The target is a DUF2726 domain-containing protein from Vibrio.

Target sequence: MDTTQDNLRKALDKSPLYKRSILNKSERNVYFALKKLTNSFKGEFYIYPQINLGEIISAPDSPTGTAAYSAINSKRVDFCIADRHFNPIAVIEFQGEGHFQGDAKLRDDIKYKAATKAGIYYEPIYDSELSRLDVVLETRLKPILDIANIKNRP

Starting binder sequence: DDDDDEEERDDRNFPRARQALDILTEIIKEMSRRRRRDGDDEDIDEQFFEMVEIFLKFAGSESFSPEQAEELRKGIRGLFKLLARLMSR

Co-folded model of the target and the binder:
């Protein structure tokens, strides 16, 4: 008898549920700016919104690897860009303007550390940059995609 | 002289450059493993220089402290050491 599953079914019976958009208005603006950039690469890159780090980073089967994976498997980023082989290249995340005040705070961030250690570029986008997203992405993300594209040449 | 905007750009620009350098380093290590497996690829050195050129233009447009610049230079020297090993076979 699995009473845990029965309790979950009862909870679903007692409440309405509603669909919601995957992206809010600000996230849609970032998505379309990213798509504009990736379109210039002729299908070499895909965009995945709301991706969990545990889906794109792995750890060894060891006590230290298990602990490292536990640090990230509940963490999500707003976007992941992957190449045509579905390898993650970059992750993008909205941040409040004061969130990473200082190099040390950014370097200590769990998502930043995990992405960097896995060889995935971490790009924080701040509120003040939303009015110039195309320029920000062209200067900070396009070079990373250019490099990844060269690596994937047959 | 209160140039807080310049200091904020420095704080954010260095982690970006450091990340890009780390990513490039891992790509070149992967290319080296691929060359050992395949044993022949004249395009690898051209791809290496193309990637490094992109990185240098990316990083060269930023202002860095002397300590930050030295850390990036050490990383760049490491890239060319990897190239030397790659080209030696």
């Amino acid at each position: 008898m699995d009473t845990t599953q029965d309790n979950l079914r009862k909870a679903l019976d007692k409440s309405p549920l509603y669909k919601r958009s995957i992206l809010n208005k600000s996230e849609r603006n970032v998505y379309f700016a990213l798509k504009k950039l990736t379109n210039s690469f002729k299908g070499e890159f895909y965009i995945y919104p709301q991706i969990n780090l545990g889906e794109i980073i792995s750890a060894p089967d060891s006590p230290t690897g298990t602990a490292a994976y536990s640090a990230i498997n509940s963490k999500r980023v707003d976007f992941c860009i992957a190449d045509r082989h579905f390898n993650p290249i970059a992750v993008i995340e909205f941040q409040g303007e004061g969130h990473f005040q200082g190099d040390a705070k950014l370097r200590d961030d769990i998502k930043y550390k995990a992405a960097t250690k896995a060889g995935i570029y971490y790009e924080p986008i701040y509120d003040s940059e939303l009015s110039r997203l195309d320029v920000v992405l062209e200067t900070r993300l396009k070079p990373i995609l250019d490099i990844a594209n060269i690596k994937n040449r047959p | 002289d209160d140039d807080d905007d310049e200091e904020e750009r420095d704080d954010r620009n260095f982690p970006r450059a450091r990340q890009a350098l780390d990513i490039l380093t891992e790509i070149i290590k992967e290319m080296s493993r691929r060359r050992r497996r395949d044993g022949d690829d004249e395009d690898i050195d051209e791809q290496f220089f193309e990637m490094v050129e992109i990185f240098l233009k990316f990083a060269g447009s930023e202002s860095f402290s002397p300590e930050q610049a030295e850390e990036l230079r050490k990383g760049i020297r490491g890239l060319f050491k990897l190239l030397a090993r790659l080209m030696s076979r």

Nothing here has been measured; all structures and effects on binding are computed predictions.

## Mutant 1: Q47E

Under Q47E, the predicted affinity falls far below that of the starting design, which remains the incumbent. Q47, on the binder's second helix, rests against target I150. With glutamate there, the binder cannot be placed reliably. The side chains are nearly the same size, so the added negative charge is the likely cause.

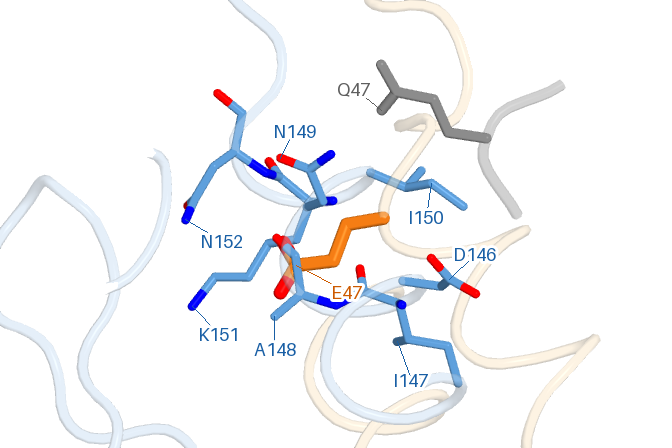
Q47E laid onto the earlier pose near target D146 to N152, with the old side chain gray, the new one orange and target residues blue. In every panel, a dashed line is a polar contact in that particular model; some don't hold up in repeat predictions, and the text doesn't count them.

## Mutant 2: Q47D

Grafting Q47D onto the incumbent loosens its predicted grip. The shorter acid loses target I150 and the binder shifts. On the first helix, P15 leaves target D103, L106 and Y112, while binder R18 approaches the like-charged target R107. Neither acid appears to stand in for the amide.

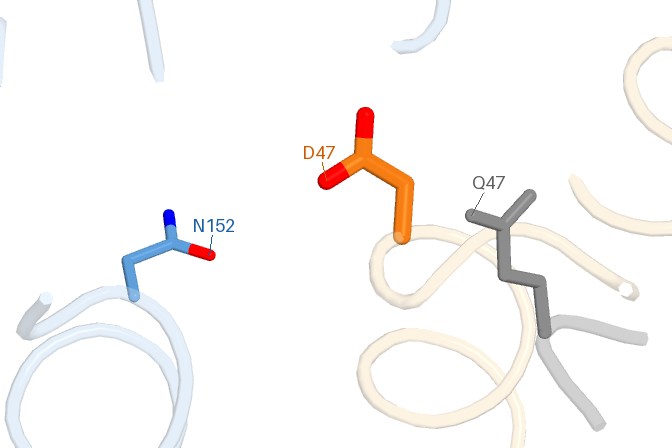
Q47D near target N152, with the old binder laid onto the new pose.

## Mutant 3: F14E+L24I+E30W

With F14E+L24I+E30W, all on the first helix, predicted binding worsens. Binder F14 lies against target R107, whereas E14 sits near target D103, acid beside acid. Binder W30 still touches target K151 but cannot keep the salt bridge of E30. Position 24 makes no lasting contact in either form. Both electrostatic effects are plausible costs, though neither is isolated.

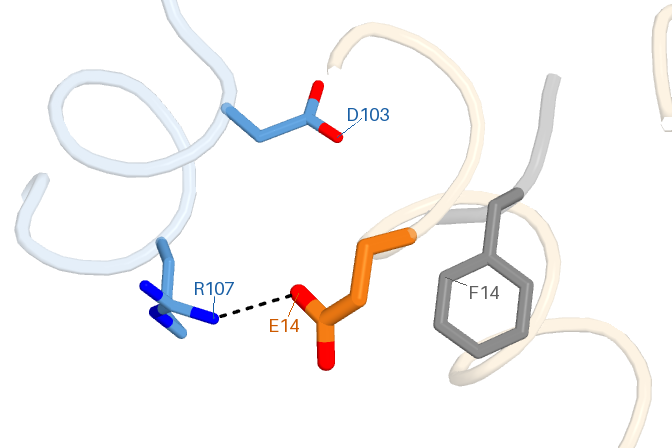
F14E with target D103 and R107.

## Mutant 4: D43K

Under D43K, the predicted affinity rises sharply, and this mutant becomes the incumbent. D43, on the second helix, has no stable partner, but lysine reaches the backbone of target P154 and forms a hydrogen bond. Binder Q47 gains another, to the backbone of target I150, although binder P15 loses its bond to target Y112. A long, positive donor probably suits the backbone oxygens at the end of the target chain better than a short acid.

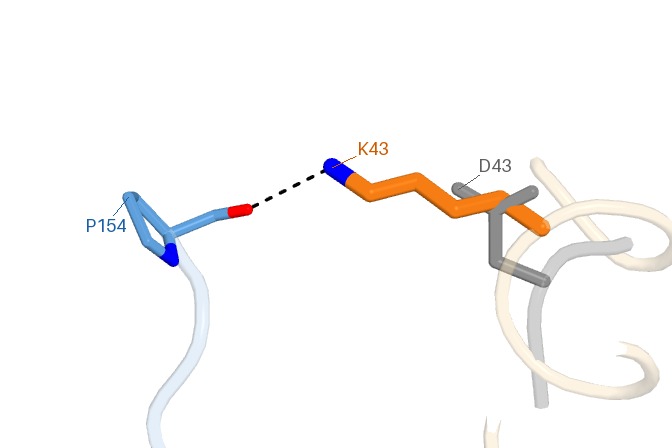
D43K with target P154.

## Mutant 5: R12V+I23F+E30N

Adding R12V+I23F+E30N to the incumbent greatly weakens its modelled hold. On the first helix, V12 gives up the arginine's contact with target Y126, and N30 forfeits the salt bridge to target K151. Binder F23 keeps target Y121 and trades G119 for I89, I144 and I147. This wider hydrophobic contact may be outweighed by the losses, or may itself be a poor fit.

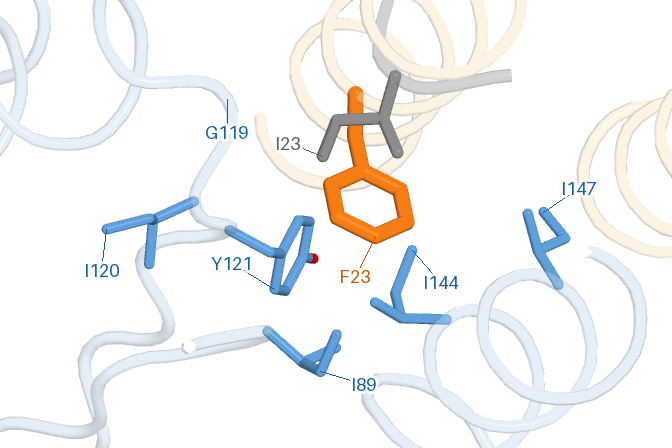
I23F with target I89, G119, Y121, I144 and I147.

## Mutant 6: D1M+R12M+S88A

For D1M+R12M+S88A, the prediction is that binding improves, and all three changes join K43 in the incumbent. Binder R12 touches target Y126; methionine instead settles against L106 and P124, a nonpolar surface suited to a flexible, uncharged chain. Binder I54 also loses touch with target D146. Positions 1 and 88, at the binder's ends, have no regular target partner, so M12 is the likeliest contributor, but it is never tested alone.

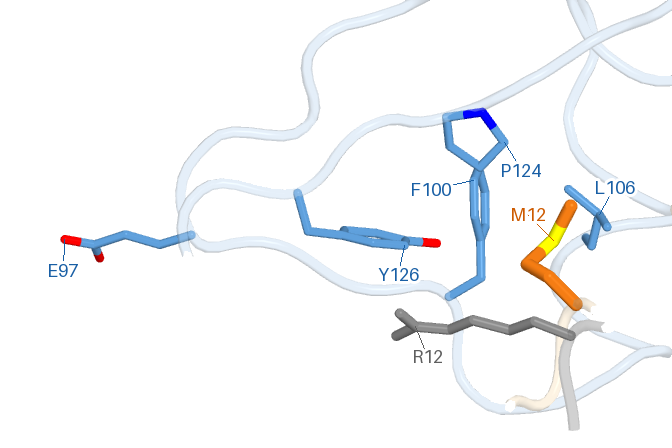
R12M with target L106, P124 and Y126.

## Mutant 7: R9E+P15Q+D38T

Under R9E+P15Q+D38T, the computed affinity drops steeply. On the first helix, Q15 keeps the proline's contact with target L106 and adds a hydrogen bond to Y112, while binder positions 9 and 38 remain without partners. Farther away, binder M31 loses target K151 and binder F58 loses target R140. The new bond does not appear to offset the combined costs.

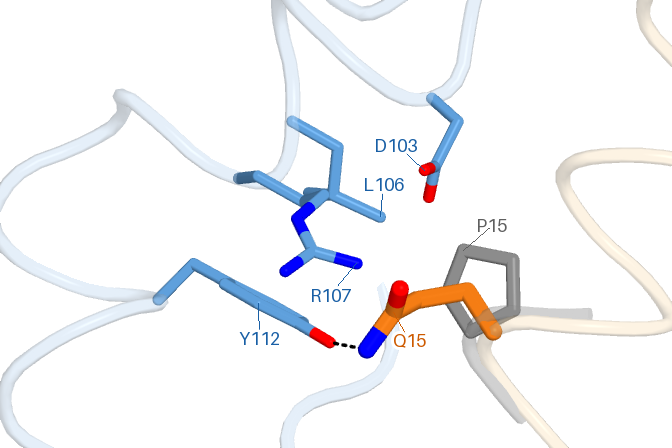
P15Q with target D103, L106, R107 and Y112.

## Mutant 8: P15Q

Grafting P15Q alone onto the incumbent loosens its predicted grip severely. Proline sits against target L106, but with glutamine no dependable bound arrangement emerges. This change is therefore enough for a large loss without its earlier companions. The rigid ring may both shape the beginning of the helix and offer the leucine a compact nonpolar partner.

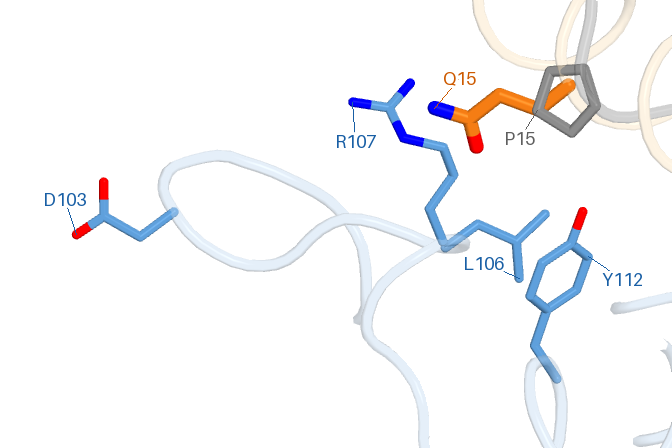
The single change P15Q near target L106 and Y112.

## Mutant 9: I54L

When the change is I54L, predicted binding worsens. I54, on the second helix, touches target P143 and I147; leucine keeps I147 but exchanges P143 for D146. Moving the side chain's branch one carbon outward seems to replace a nonpolar match with a less suitable contact against an acid.

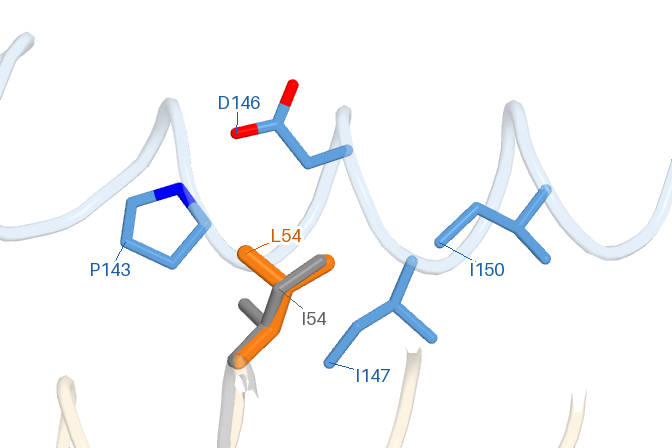
I54L with target P143, D146, I147 and I150.

## Mutant 10: P15Q+R18Q+S32G

Under P15Q+R18Q+S32G, the expected affinity moves far downward. Binder Q15 touches target R107 as well as L106, but the binder shifts and its K43 loses the bond to target P154. Binder positions 18 and 32 hold no persistent contact before or after. Glycine may weaken the helix, though P15Q could account for the result unaided.

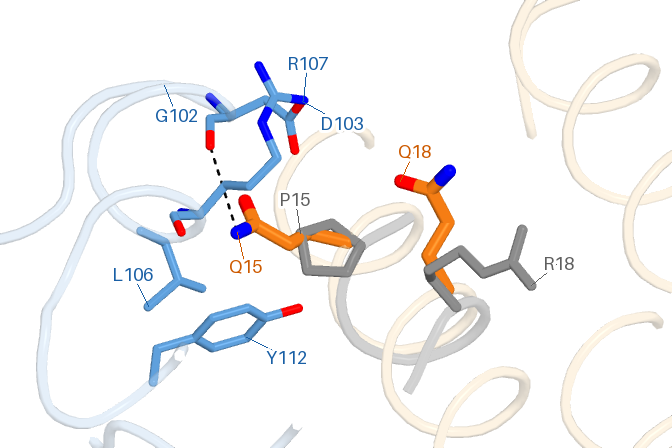
P15Q+R18Q with target D103, L106, R107 and Y112.

## Mutant 11: P15L+K43R+I54H

Placing P15L+K43R+I54H on the incumbent greatly weakens its predicted hold. The original residues engage target L106, the P154 backbone, and P143 with I147, respectively. The mutant's placement is too uncertain for new contacts to be read, and the loss cannot be assigned to any one change.

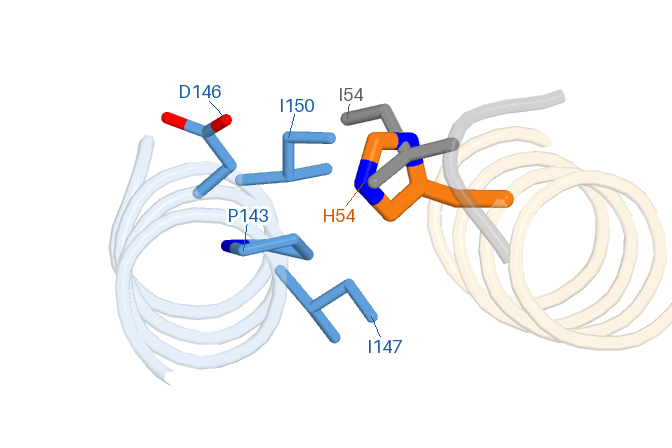
I54H with target P143, D146, I147 and I150.

## Mutant 12: Q47D

With Q47D, now made in the current incumbent, computed binding worsens greatly. Here binder Q47 both touches target I150 and bonds to its backbone. Aspartate forms a salt bridge with target K151 instead, and the binder moves: its R16 gains a hydrogen bond to target Y121, but its M12, R16 and Q19 lose close contact with target L106, E123 and T116, respectively. A carboxylate cannot donate a hydrogen bond as an amide does, and the new ion pair apparently fails to compensate.

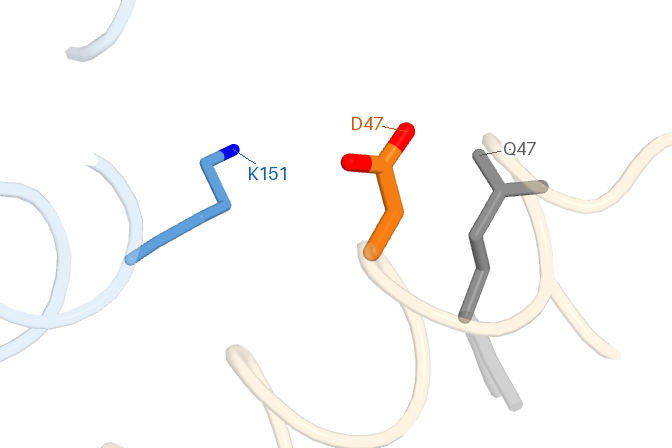
Q47D with target K151, the old binder laid onto the new pose.

## Mutant 13: D41G

Under D41G, the predicted affinity stays about level, and the incumbent is retained. Neither residue at this binder loop position engages the target consistently, which may explain why removing the charge matters so little.

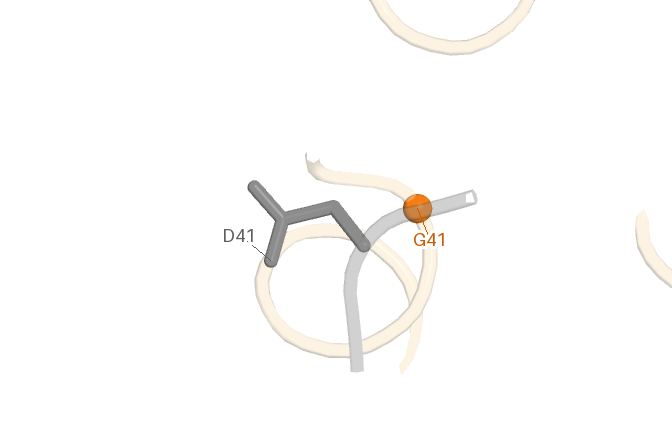
D41G, with no target residue near enough to be drawn.

## Mutant 14: R16H

Grafting R16H onto the incumbent loosens its modelled grip. R16, on the first helix, forms a salt bridge with target E123 while lying near the like-charged R140. Histidine hydrogen-bonds to target Y121 and R140 and touches P124, but leaves E123. Binder R9 also comes close to target R132, another positive pair. The salt bridge may be worth more than the bonds that replace it.

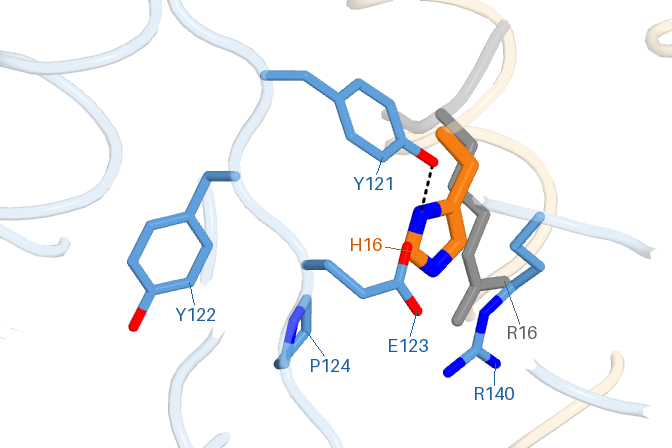
R16H with target Y121, E123, P124 and R140.

## Mutant 15: K43R+I54L+F58W

For K43R+I54L+F58W, all on the second helix, binding is predicted to be much weaker. Binder R43 only grazes target R153 and P154, without the lysine's hydrogen bond. Binder L54 again leaves target P143, and the bulkier W58 trades target R140 for I144. Binder Q19 gains a bond to target T116, but binder I27, E30 and M31 all lose target K151. I54L is unfavorable alone; the shares of the other two changes are unresolved.

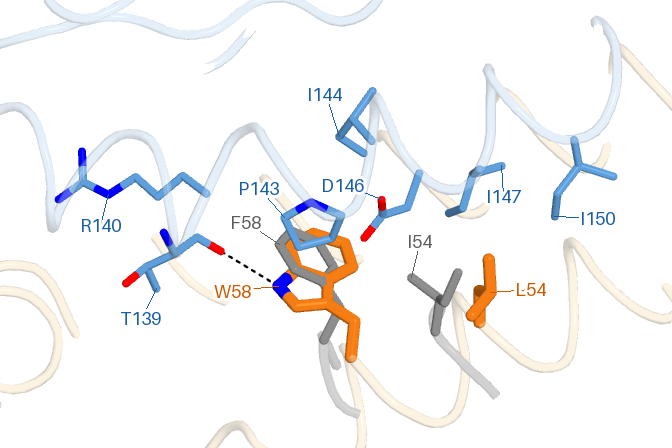
I54L+F58W with target R140, P143, I144, D146 and I147.

## Mutant 16: R16S+I23W+M51L

Under R16S+I23W+M51L, the predicted affinity falls sharply. In the incumbent, R16 pairs with target E123, I23 meets target G119 and Y121, and M51 covers target I147 and I150. The mutant docks differently, and none of the replacements finds a lasting partner. A lost ion pair and altered hydrophobic shapes may together undo the fit.

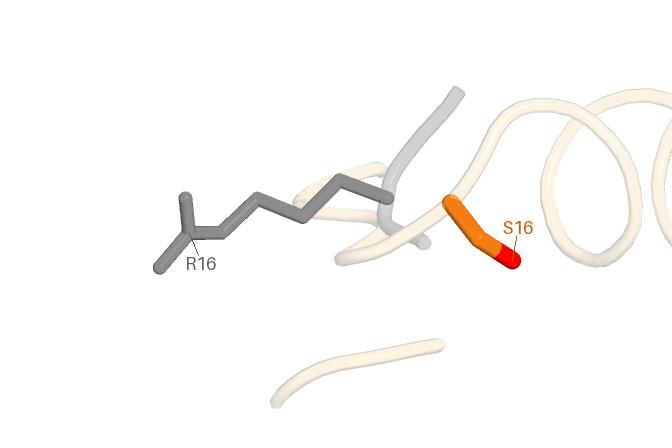
R16S, with the old binder laid onto the new pose and no target residue near enough to be drawn.

## What the predictions favor

The best design is mutant 6, which carries D1M+R12M+D43K+S88A relative to the start. It is predicted to bind far better than the starting design, through a confidently modelled interface.

Final binder sequence: MDDDDEEERDDMNFPRARQALDILTEIIKEMSRRRRRDGDDEKIDEQFFEMVEIFLKFAGSESFSPEQAEELRKGIRGLFKLLARLMAR

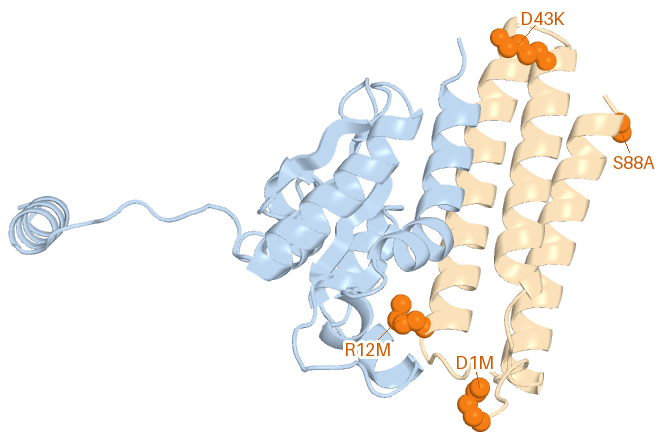
The final complex, with the target pale blue, the binder pale orange and side chains that differ from the start as orange spheres.

On the binder's first helix, the predictions favor proline at 15 against target L106 and arginine at 16 for target E123. Methionine at 12 probably suits target L106 and P124. Binder Q19, never varied, bonds to the backbone of target Y122. Binder I23 meets target Y121 and binder E30 pairs with target K151, though these two are changed only in combinations.

On the second helix, they favor hydrogen-bond donors for the target backbone: lysine at 43 for P154, the clearest single gain, and glutamine at 47 for I150. Binder E50 pairs with target R153, while binder M51, I54 and F58 form a hydrophobic ridge along target R140, P143, I147 and I150.

The predictions disfavor acids at binder position 47, glutamine at 15, histidine at 16 and even the conservative leucine at 54. Larger aromatics at 23, 30 and 58 appear only in losing combinations, so the case against them is less certain. A new hydrogen bond or salt bridge is no assurance of better predicted binding when established contacts are lost along the way.